The target is the HicB-like antitoxin of toxin-antitoxin system domain-containing protein from the Parcubacteria group.

Target sequence: MKQLIHQRWFPIVVEKDEDGFFVAVNPSLAGCYSQGKTIEEALVNVQEATELCLESVDEKEASRDTQVSVHLIAA

Starting nanobody, numbered sequentially along the chain: EVQLVESGGGLVQPGRSLTLSCAASGFIDSNQRVGWYRQAPGKQRELVAAIFLGTPHYADSVKGRFTISRDNAKNSIYLQMNSLRPEDTALYYCAAKDLGGNRRRYWGQGTQVTVSS

Modelled complex:
């Protein structure tokens, strides 16, 4: 059982690209994204990418609690 | 900016093997999807194989016969093509795609593979 040391929720944006991959992006962390053949796979992979990205920021930024909302707009 | 140069194409007999190489002249980091695409005469370009963070993906038509690999030290991408068939005849392109904010894709000029008796 994995022990939770930090619990912070992140928004994840998933889009299917022209090659048929689902690309998952964590917009809260620079350079934090992954992909999968299904949405579920992409989400599992971006969870791992998020954990790695948090290791590369200082402890203050890694534990920062930010309010997030997600909105869709037409253009 | 990334420039991609393919090599290793040629004329081979069915059942033979061929290795394609793609040399990159700019930075290719681990967060880019790199891959091989092909276009046969009269057909649309199709994904053959891609690799991202060490995880490969293959088109069904090449699964078990082709292997993609990446050598970060040499800044190069390879496609090992075994058990070649006439249907594999195409212009093969190397490509890299940034999955980050700009979503840019970079293409090579292509290398011809012809499988014929």

All structures and outcomes were computed rather than measured, with each effect judged by comparing predicted interfaces.

## Trial 1: Asp98 and Arg105

The starting nanobody, the first working design, received two CDR3 swaps: Asp98 to Met and Arg105 to His. Asp98 had no consistent target contact, while Arg105 formed salt bridges with target Glu18 and Asp19. The result was a large predicted loss, and the swaps were dropped. The model could not place the variant reliably, but histidine, shorter and mostly neutral, probably suited the acidic loop poorly.

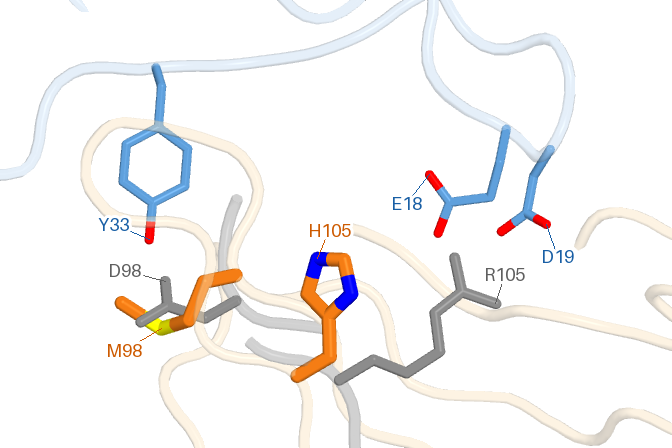
Arg105 to His and Asp98 to Met, with old side chains gray, new ones orange and target Glu18, Asp19 and Tyr33 blue. The close-ups each come from a single predicted structure, whose polar contacts are dashed; the text goes by what most predictions agree on, which may be fewer bonds.

## Trial 2: Arg33 and Phe52

Arg33 to Lys in CDR1 was paired with Phe52 to Leu in CDR2. Arg33 formed salt bridges with target Asp17 and Asp19, lay against Phe21 and hydrogen-bonded to Gln35; Phe52 covered target Ser34 and Gln35. The pair was expected to hurt and was discarded. No dependable binding mode emerged. Lysine keeps the charge but lacks arginine's flat, branched tip, which may have been needed to engage these partners together.

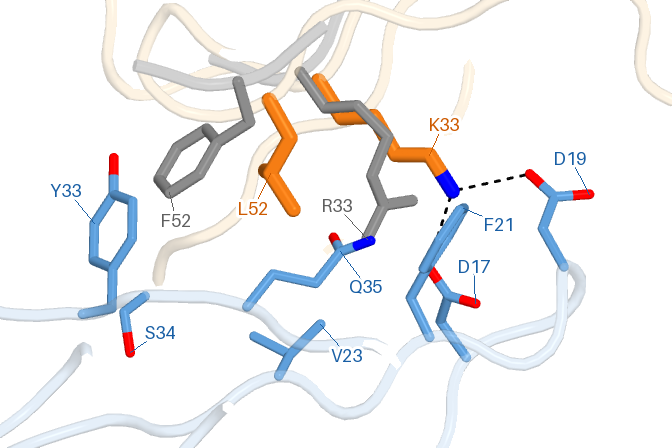
Arg33 to Lys and Phe52 to Leu, with target Asp17, Asp19, Phe21, Ser34 and Gln35.

## Trial 3: Lys97 and Arg103

In CDR3, Lys97 to Tyr replaced a residue salt-bridged to target Asp17 and Glu18, and Arg103 to Tyr replaced one bridged to target Glu15. By the model, this variant was far less likely to bind, so the working design stood. Its placement was uncertain, plausibly because neutral rings could not balance those acidic residues.

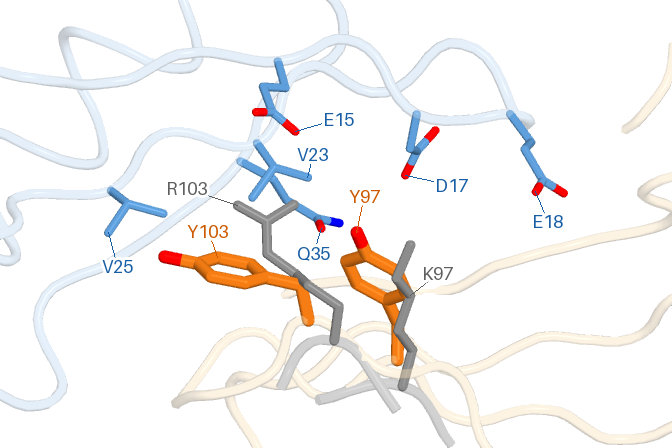
Lys97 to Tyr and Arg103 to Tyr, with target Glu15, Asp17 and Glu18.

## Trial 4: Ala50 and Lys97

Ala50 to Leu enlarged a CDR2 residue touching target Phe21, while Lys97 to Ser shortened the partner of target Asp17 and Glu18. The swaps were predicted to destabilize the complex and were not kept. Without a trustworthy structure, crowding at Phe21 and the missing charge both remained possible causes.

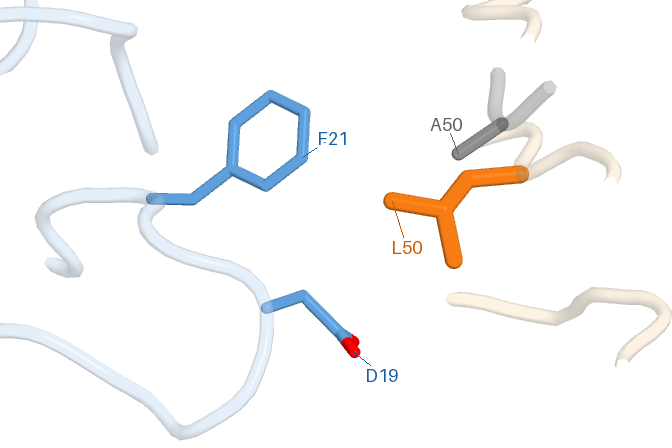
Ala50 to Leu, with target Asp19 and Phe21.

## Trial 5: Asn31 and Leu99

The swaps were Asn31 to Phe in CDR1 and Leu99 to Phe in CDR3. Asn31 rested on target Tyr33 and made a backbone hydrogen bond to it; Leu99 touched target Val23, Tyr33 and Gln35. A large predicted loss ruled the pair out. The model found no convincing arrangement, perhaps because the rings were too bulky for this strand surface.

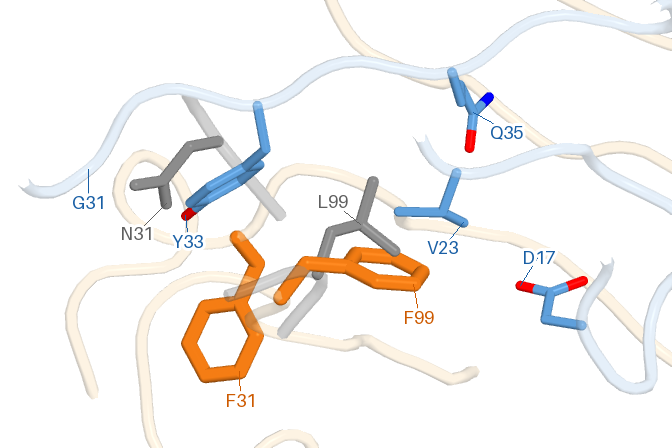
Leu99 to Phe and Asn31 to Phe, laid onto the earlier design's pose, with target Val23, Tyr33 and Gln35.

## Trial 6: Ile28 and Leu99

Ile28 to Leu changed a CDR1 residue without a steady partner, and Leu99 to Ile reshaped the contact with target Val23, Tyr33 and Gln35. Predicted binding was essentially unchanged, and the working design stayed. Leu28 found no partner either, while Ile99 retained Val23 and Tyr33, suggesting that a similarly sized hydrophobic residue could do without Gln35.

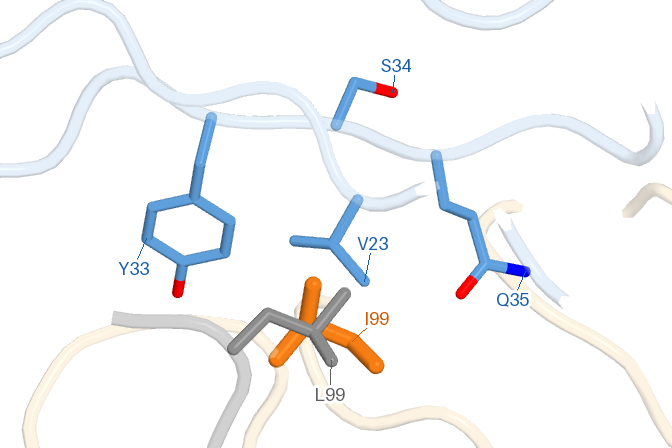
Leu99 to Ile, with target Val23, Tyr33 and Gln35.

## Trial 7: Leu53 and Arg105

Leu53 to Arg in CDR2 accompanied Arg105 to Lys. Leu53 only grazed target Ser34, whereas Arg105 lay against target Glu18 and bridged to it and Asp19. This gave a predicted gain and became the working design.

Arg53 hydrogen-bonded to the backbone of target Tyr33. Lys105 kept the salt bridges without the packing, and binder Leu99 lost contact with target Val23. The new hydrogen bond was a likely contributor, although the swaps were not tested separately.

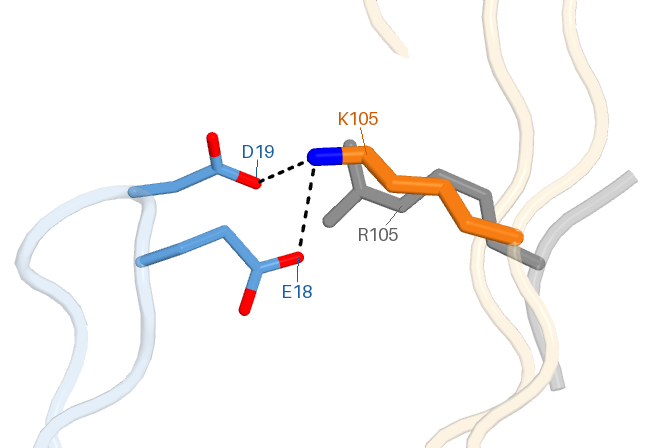
Arg105 to Lys, with target Glu18 and Asp19.

## Trial 8: Asn31 and Leu99

Asn31 to Gly was combined with Leu99 to Ile. At this stage Asn31 leaned on target Tyr33, and Leu99 on Tyr33 and Gln35. The combination was predicted to stabilize the complex and was carried forward. Gly31 scarcely reached Tyr33, while Ile99 touched target Val23 and Tyr33. Since isoleucine had brought no evident gain in trial 6, the benefit may have depended on glycine's flexibility or the previously adopted swaps.

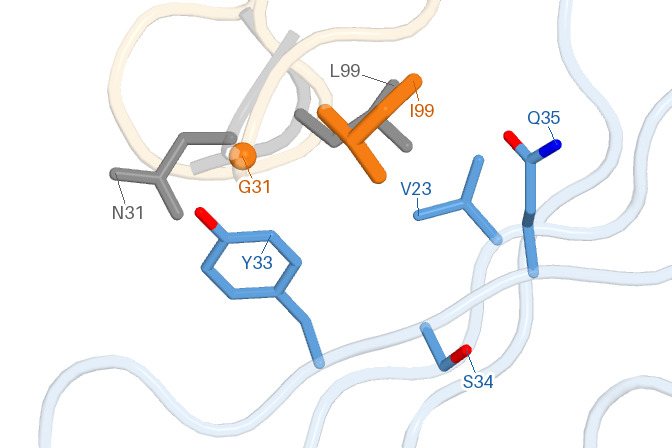
Leu99 to Ile and Asn31 to Gly, with target Val23, Tyr33 and Gln35.

## Trial 9: Ser30 and Arg53

Ser30 to Asp altered a CDR1 residue with no regular contact, and Arg53 to Ala trimmed the residue bonded to the backbone of target Tyr33. The variant was less likely to bind, by the model, and was set aside. Neither new residue engaged the target. Binder Gly31 gained a backbone hydrogen bond to Tyr33, which apparently did not make up for losing arginine's.

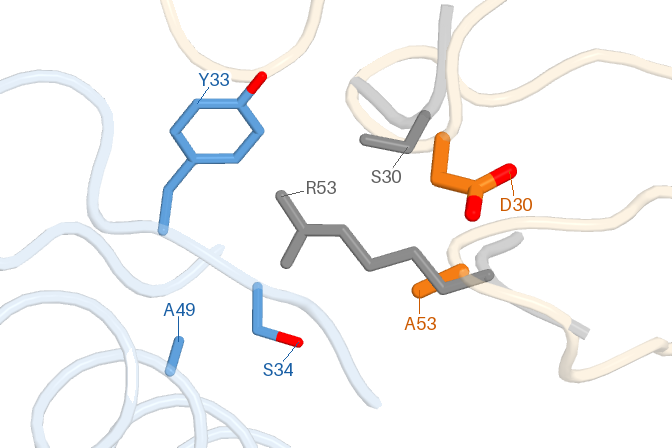
Arg53 to Ala and Ser30 to Asp, with target Tyr33, Ser34 and Ala49.

## Trial 10: Phe52 and Arg103

Phe52 to Ser removed the ring over target Ser34 and Gln35, and Arg103 to Trp removed the charge paired with target Glu15. Together they were expected to hurt badly, and neither was kept. No reliable complex was predicted. Serine probably offered too little packing surface, and tryptophan could not supply a salt bridge.

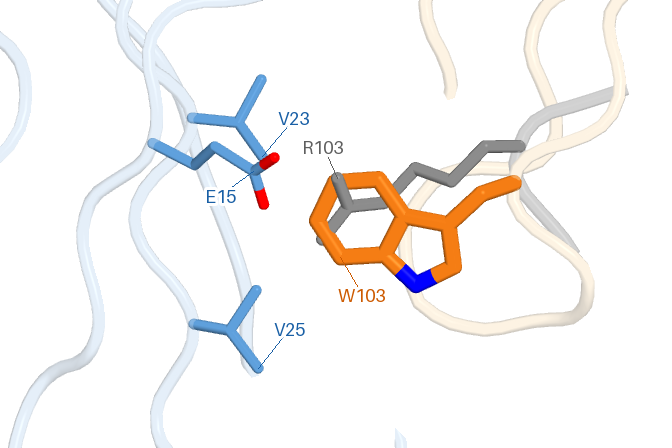
Arg103 to Trp, with target Glu15, Val23 and Val25.

## Trial 11: Phe52 and Ile99

Next came Phe52 to Tyr and Ile99 to Leu. Phe52 lay on target Ser34 and Gln35, and Ile99 on target Val23 and Tyr33. A predicted loss left the working design in place. All these contacts survived, and Leu99 added Gln35, so the contacts did not explain the result.

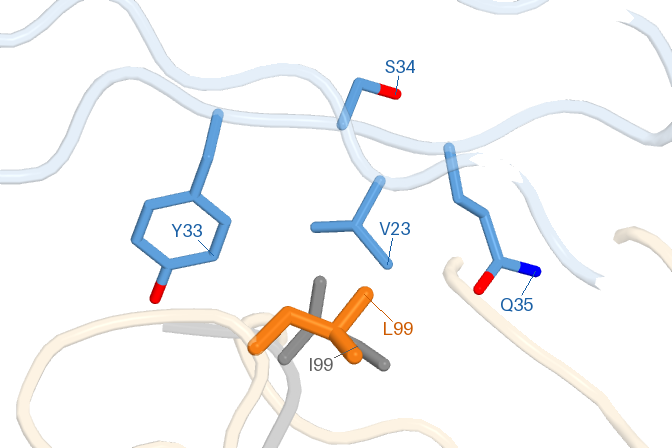
Ile99 to Leu, with target Val23, Tyr33 and Gln35.

## Trial 12: Arg33 and Arg103

Arg33 to Leu changed the partner of target Asp17, Asp19, Phe21 and Gln35, while Arg103 to Gln changed that of target Glu15. The swaps were predicted to destabilize the complex greatly and were rejected. The binding geometry was unresolved, but stripping positive charge from opposite an acidic surface was a likely cause.

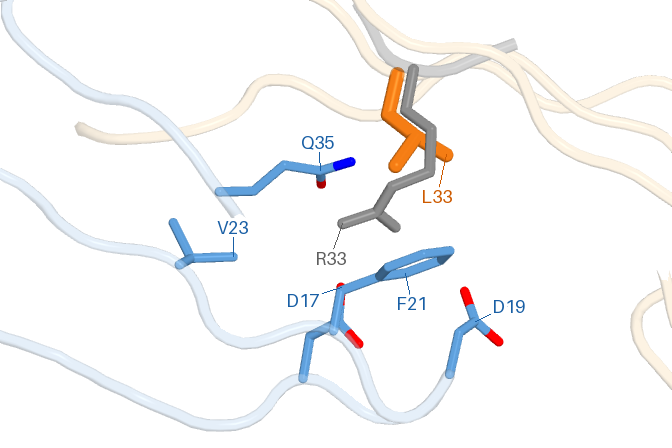
Arg33 to Leu, with target Asp17, Asp19, Phe21 and Gln35.

## Trial 13: Ser30 and His57

Ser30 to Asp returned, now with His57 to Asn in CDR2. Ser30 had no steady partner, and His57 touched target Phe21 and Lys37. The pair was expected to help and joined the working design. Asp30 still lacked a partner and Asn57 touched the same residues, leaving the gain unexplained by contacts. The result did suggest that the loss in trial 9 owed more to removing Arg53 than to adding Asp30.

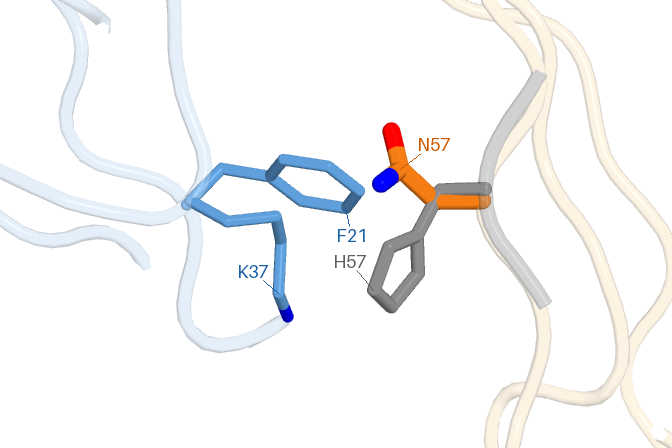
His57 to Asn, with target Phe21 and Lys37.

## Trial 14: Arg33 and Phe52

Arg33 to Phe was tried with Phe52 to Gln. The arginine engaged target Asp17, Asp19, Phe21 and Gln35, and the phenylalanine covered Ser34 and Gln35. The predicted loss was large, and both swaps were dropped. Although the model settled on no clear orientation, a ring at binder position 33 presumably could not replace arginine's salt bridges and hydrogen bond.

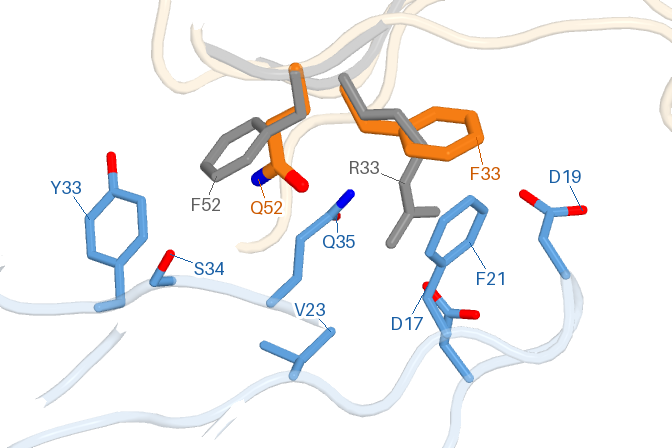
Arg33 to Phe and Phe52 to Gln, laid onto the earlier design's pose, with target Asp17, Asp19, Phe21, Ser34 and Gln35.

## Trial 15: Asn57 and Lys97

Asn57 to Trp enlarged the residue against target Phe21 and Lys37, and Lys97 to His replaced the one bridged to target Asp17 and Glu18. By the model, binding became less likely, so the working design stood.

Trp57 kept its partners, but His97 only brushed the acids. Binder Ala50 lost target Phe21, while binder Gly31 and Phe52 gained contacts with target Tyr33, and Leu47 with target Asp19. These additions probably could not offset the missing salt bridges and altered packing.

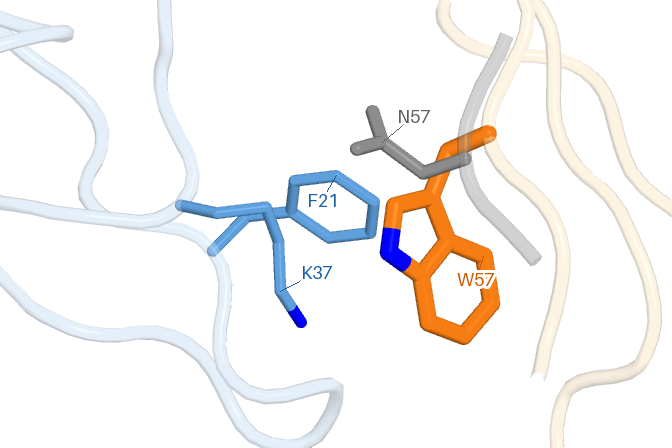
Asn57 to Trp, with target Phe21 and Lys37.

## Trial 16: Ile99 and Lys105

The swaps were Ile99 to Thr and Lys105 to Arg. Ile99 touched target Val23 and Tyr33, and Lys105 paired with target Glu18 and Asp19. They were expected to hurt considerably and were discarded. Arg105 kept the salt bridges and again lay against Glu18, but Thr99 lost Val23. The smaller, polar threonine therefore seemed the likelier cause.

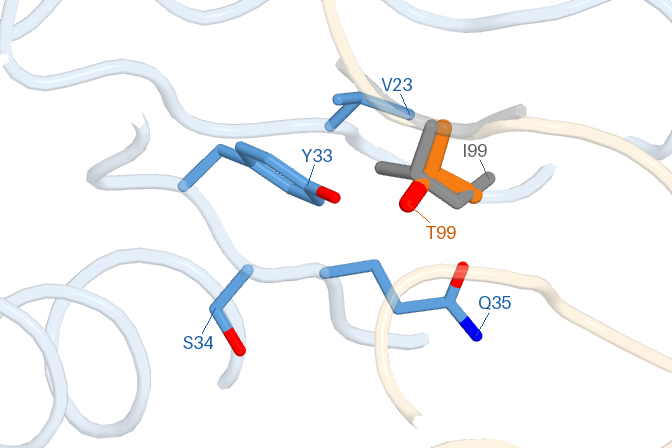
Ile99 to Thr, with target Val23 and Tyr33.

## Trial 17: Phe52 and Asn57

Phe52 to Tyr added a hydroxyl to the ring on target Ser34 and Gln35, and Asn57 to Phe enlarged the residue on target Phe21 and Lys37. A large predicted loss followed, and neither swap was adopted. Both positions kept their partners, but binder Ala50 again lost Phe21. As with Trp57, a large ring may have disturbed neighboring packing, though Tyr52 had also featured in an earlier loss.

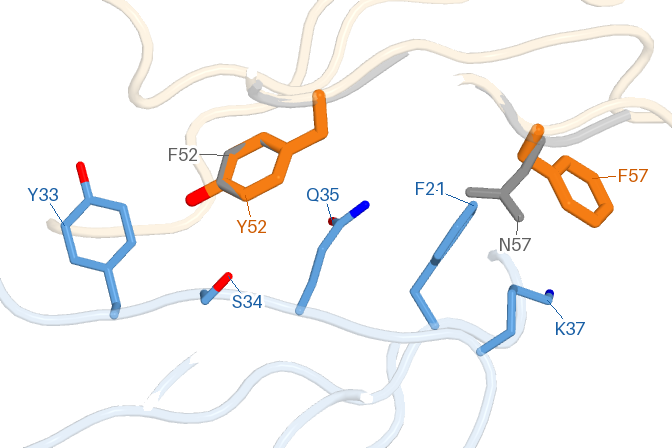
Phe52 to Tyr and Asn57 to Phe, with target Phe21, Ser34, Gln35 and Lys37.

## Trial 18: Arg53 and Asn57

Arg53 to Tyr was paired with Asn57 to Asp. Arg53 bonded to the backbone of target Tyr33, and Asn57 touched target Phe21 and Lys37. The model made this variant much less likely to bind, and it was set aside.

Asp57 added a salt bridge to Lys37 and binder Gly31 gained a backbone bond to Tyr33, but Tyr53 held no contact. Losing arginine's bond, or adding negative charge near an acidic site, may have outweighed the new bridge.

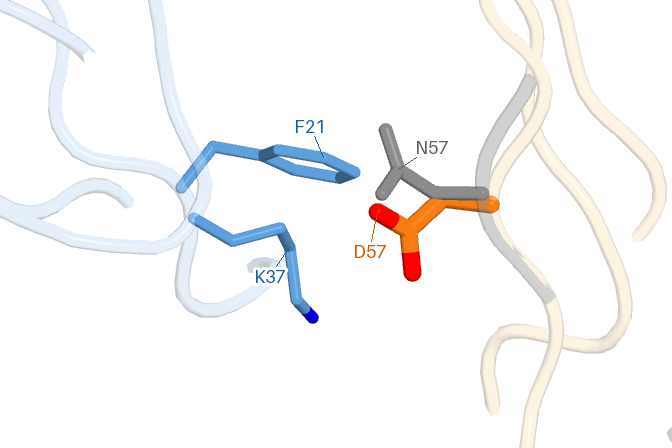
Asn57 to Asp, with target Phe21 and Lys37.

## Trial 19: Arg53 and Arg103

Arg53 to Tyr came with Arg103 to Glu, replacing the partners of the target's Tyr33 backbone and Glu15, respectively. The pair was predicted to destabilize the complex severely and was not kept. Neither new residue made a lasting contact, although binder Gly31 and Phe52 gained contacts with Tyr33. Repulsion between Glu103 and target Glu15 probably compounded the loss of both arginines' interactions.

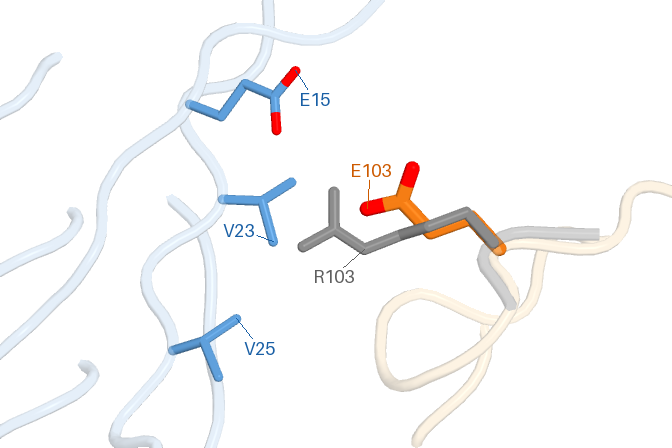
Arg103 to Glu, with target Glu15, Val23 and Val25.

## What the predictions favor

The best design was the working design from trial 13: EVQLVESGGGLVQPGRSLTLSCAASGFIDDGQRVGWYRQAPGKQRELVAAIFRGTPNYADSVKGRFTISRDNAKNSIYLQMNSLRPEDTALYYCAAKDIGGNRRKYWGQGTQVTVSS

It carried Ser30 to Asp, Asn31 to Gly, Leu53 to Arg, His57 to Asn, Leu99 to Ile and Arg105 to Lys. Together these gave a large predicted gain over the start, with moderate confidence in the modelled interface.

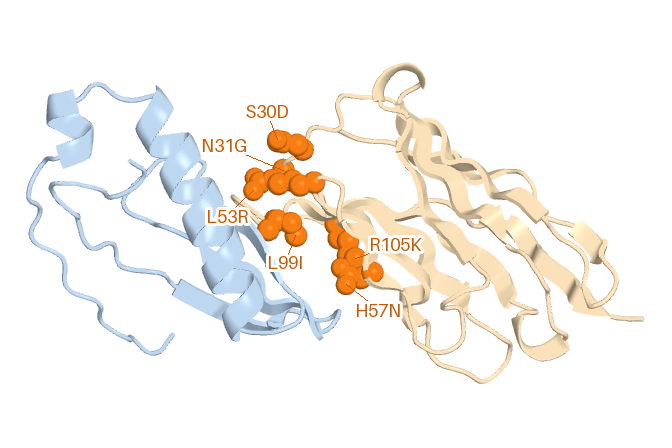
The final complex, with the target pale blue, the binder pale orange and side chains that differ from the start as orange spheres.

Because swaps always came in pairs, preferences at single positions are inferences. The predictions chiefly favor positive charge facing the target's Glu15, Asp17, Glu18 and Asp19, supplied by binder Arg33, Lys97, Arg103 and Lys105. Along the target's strands, they favor Phe52 over Ser34 and Gln35, Arg53 reaching the Tyr33 backbone, and a medium-sized hydrophobic residue, Ile99, against Val23 and Tyr33, accompanied by a small Gly31. Around target Phe21, they favor compact, neutral Ala50 and Asn57. The binder's framework Leu47 and Tyr37 contacted target Phe21 and Asp19, respectively, but were never varied.

The predictions argue against neutralizing or reversing the binder's positive charges, replacing Phe52, putting a large ring or an acid at position 57, and making position 99 polar or aromatic.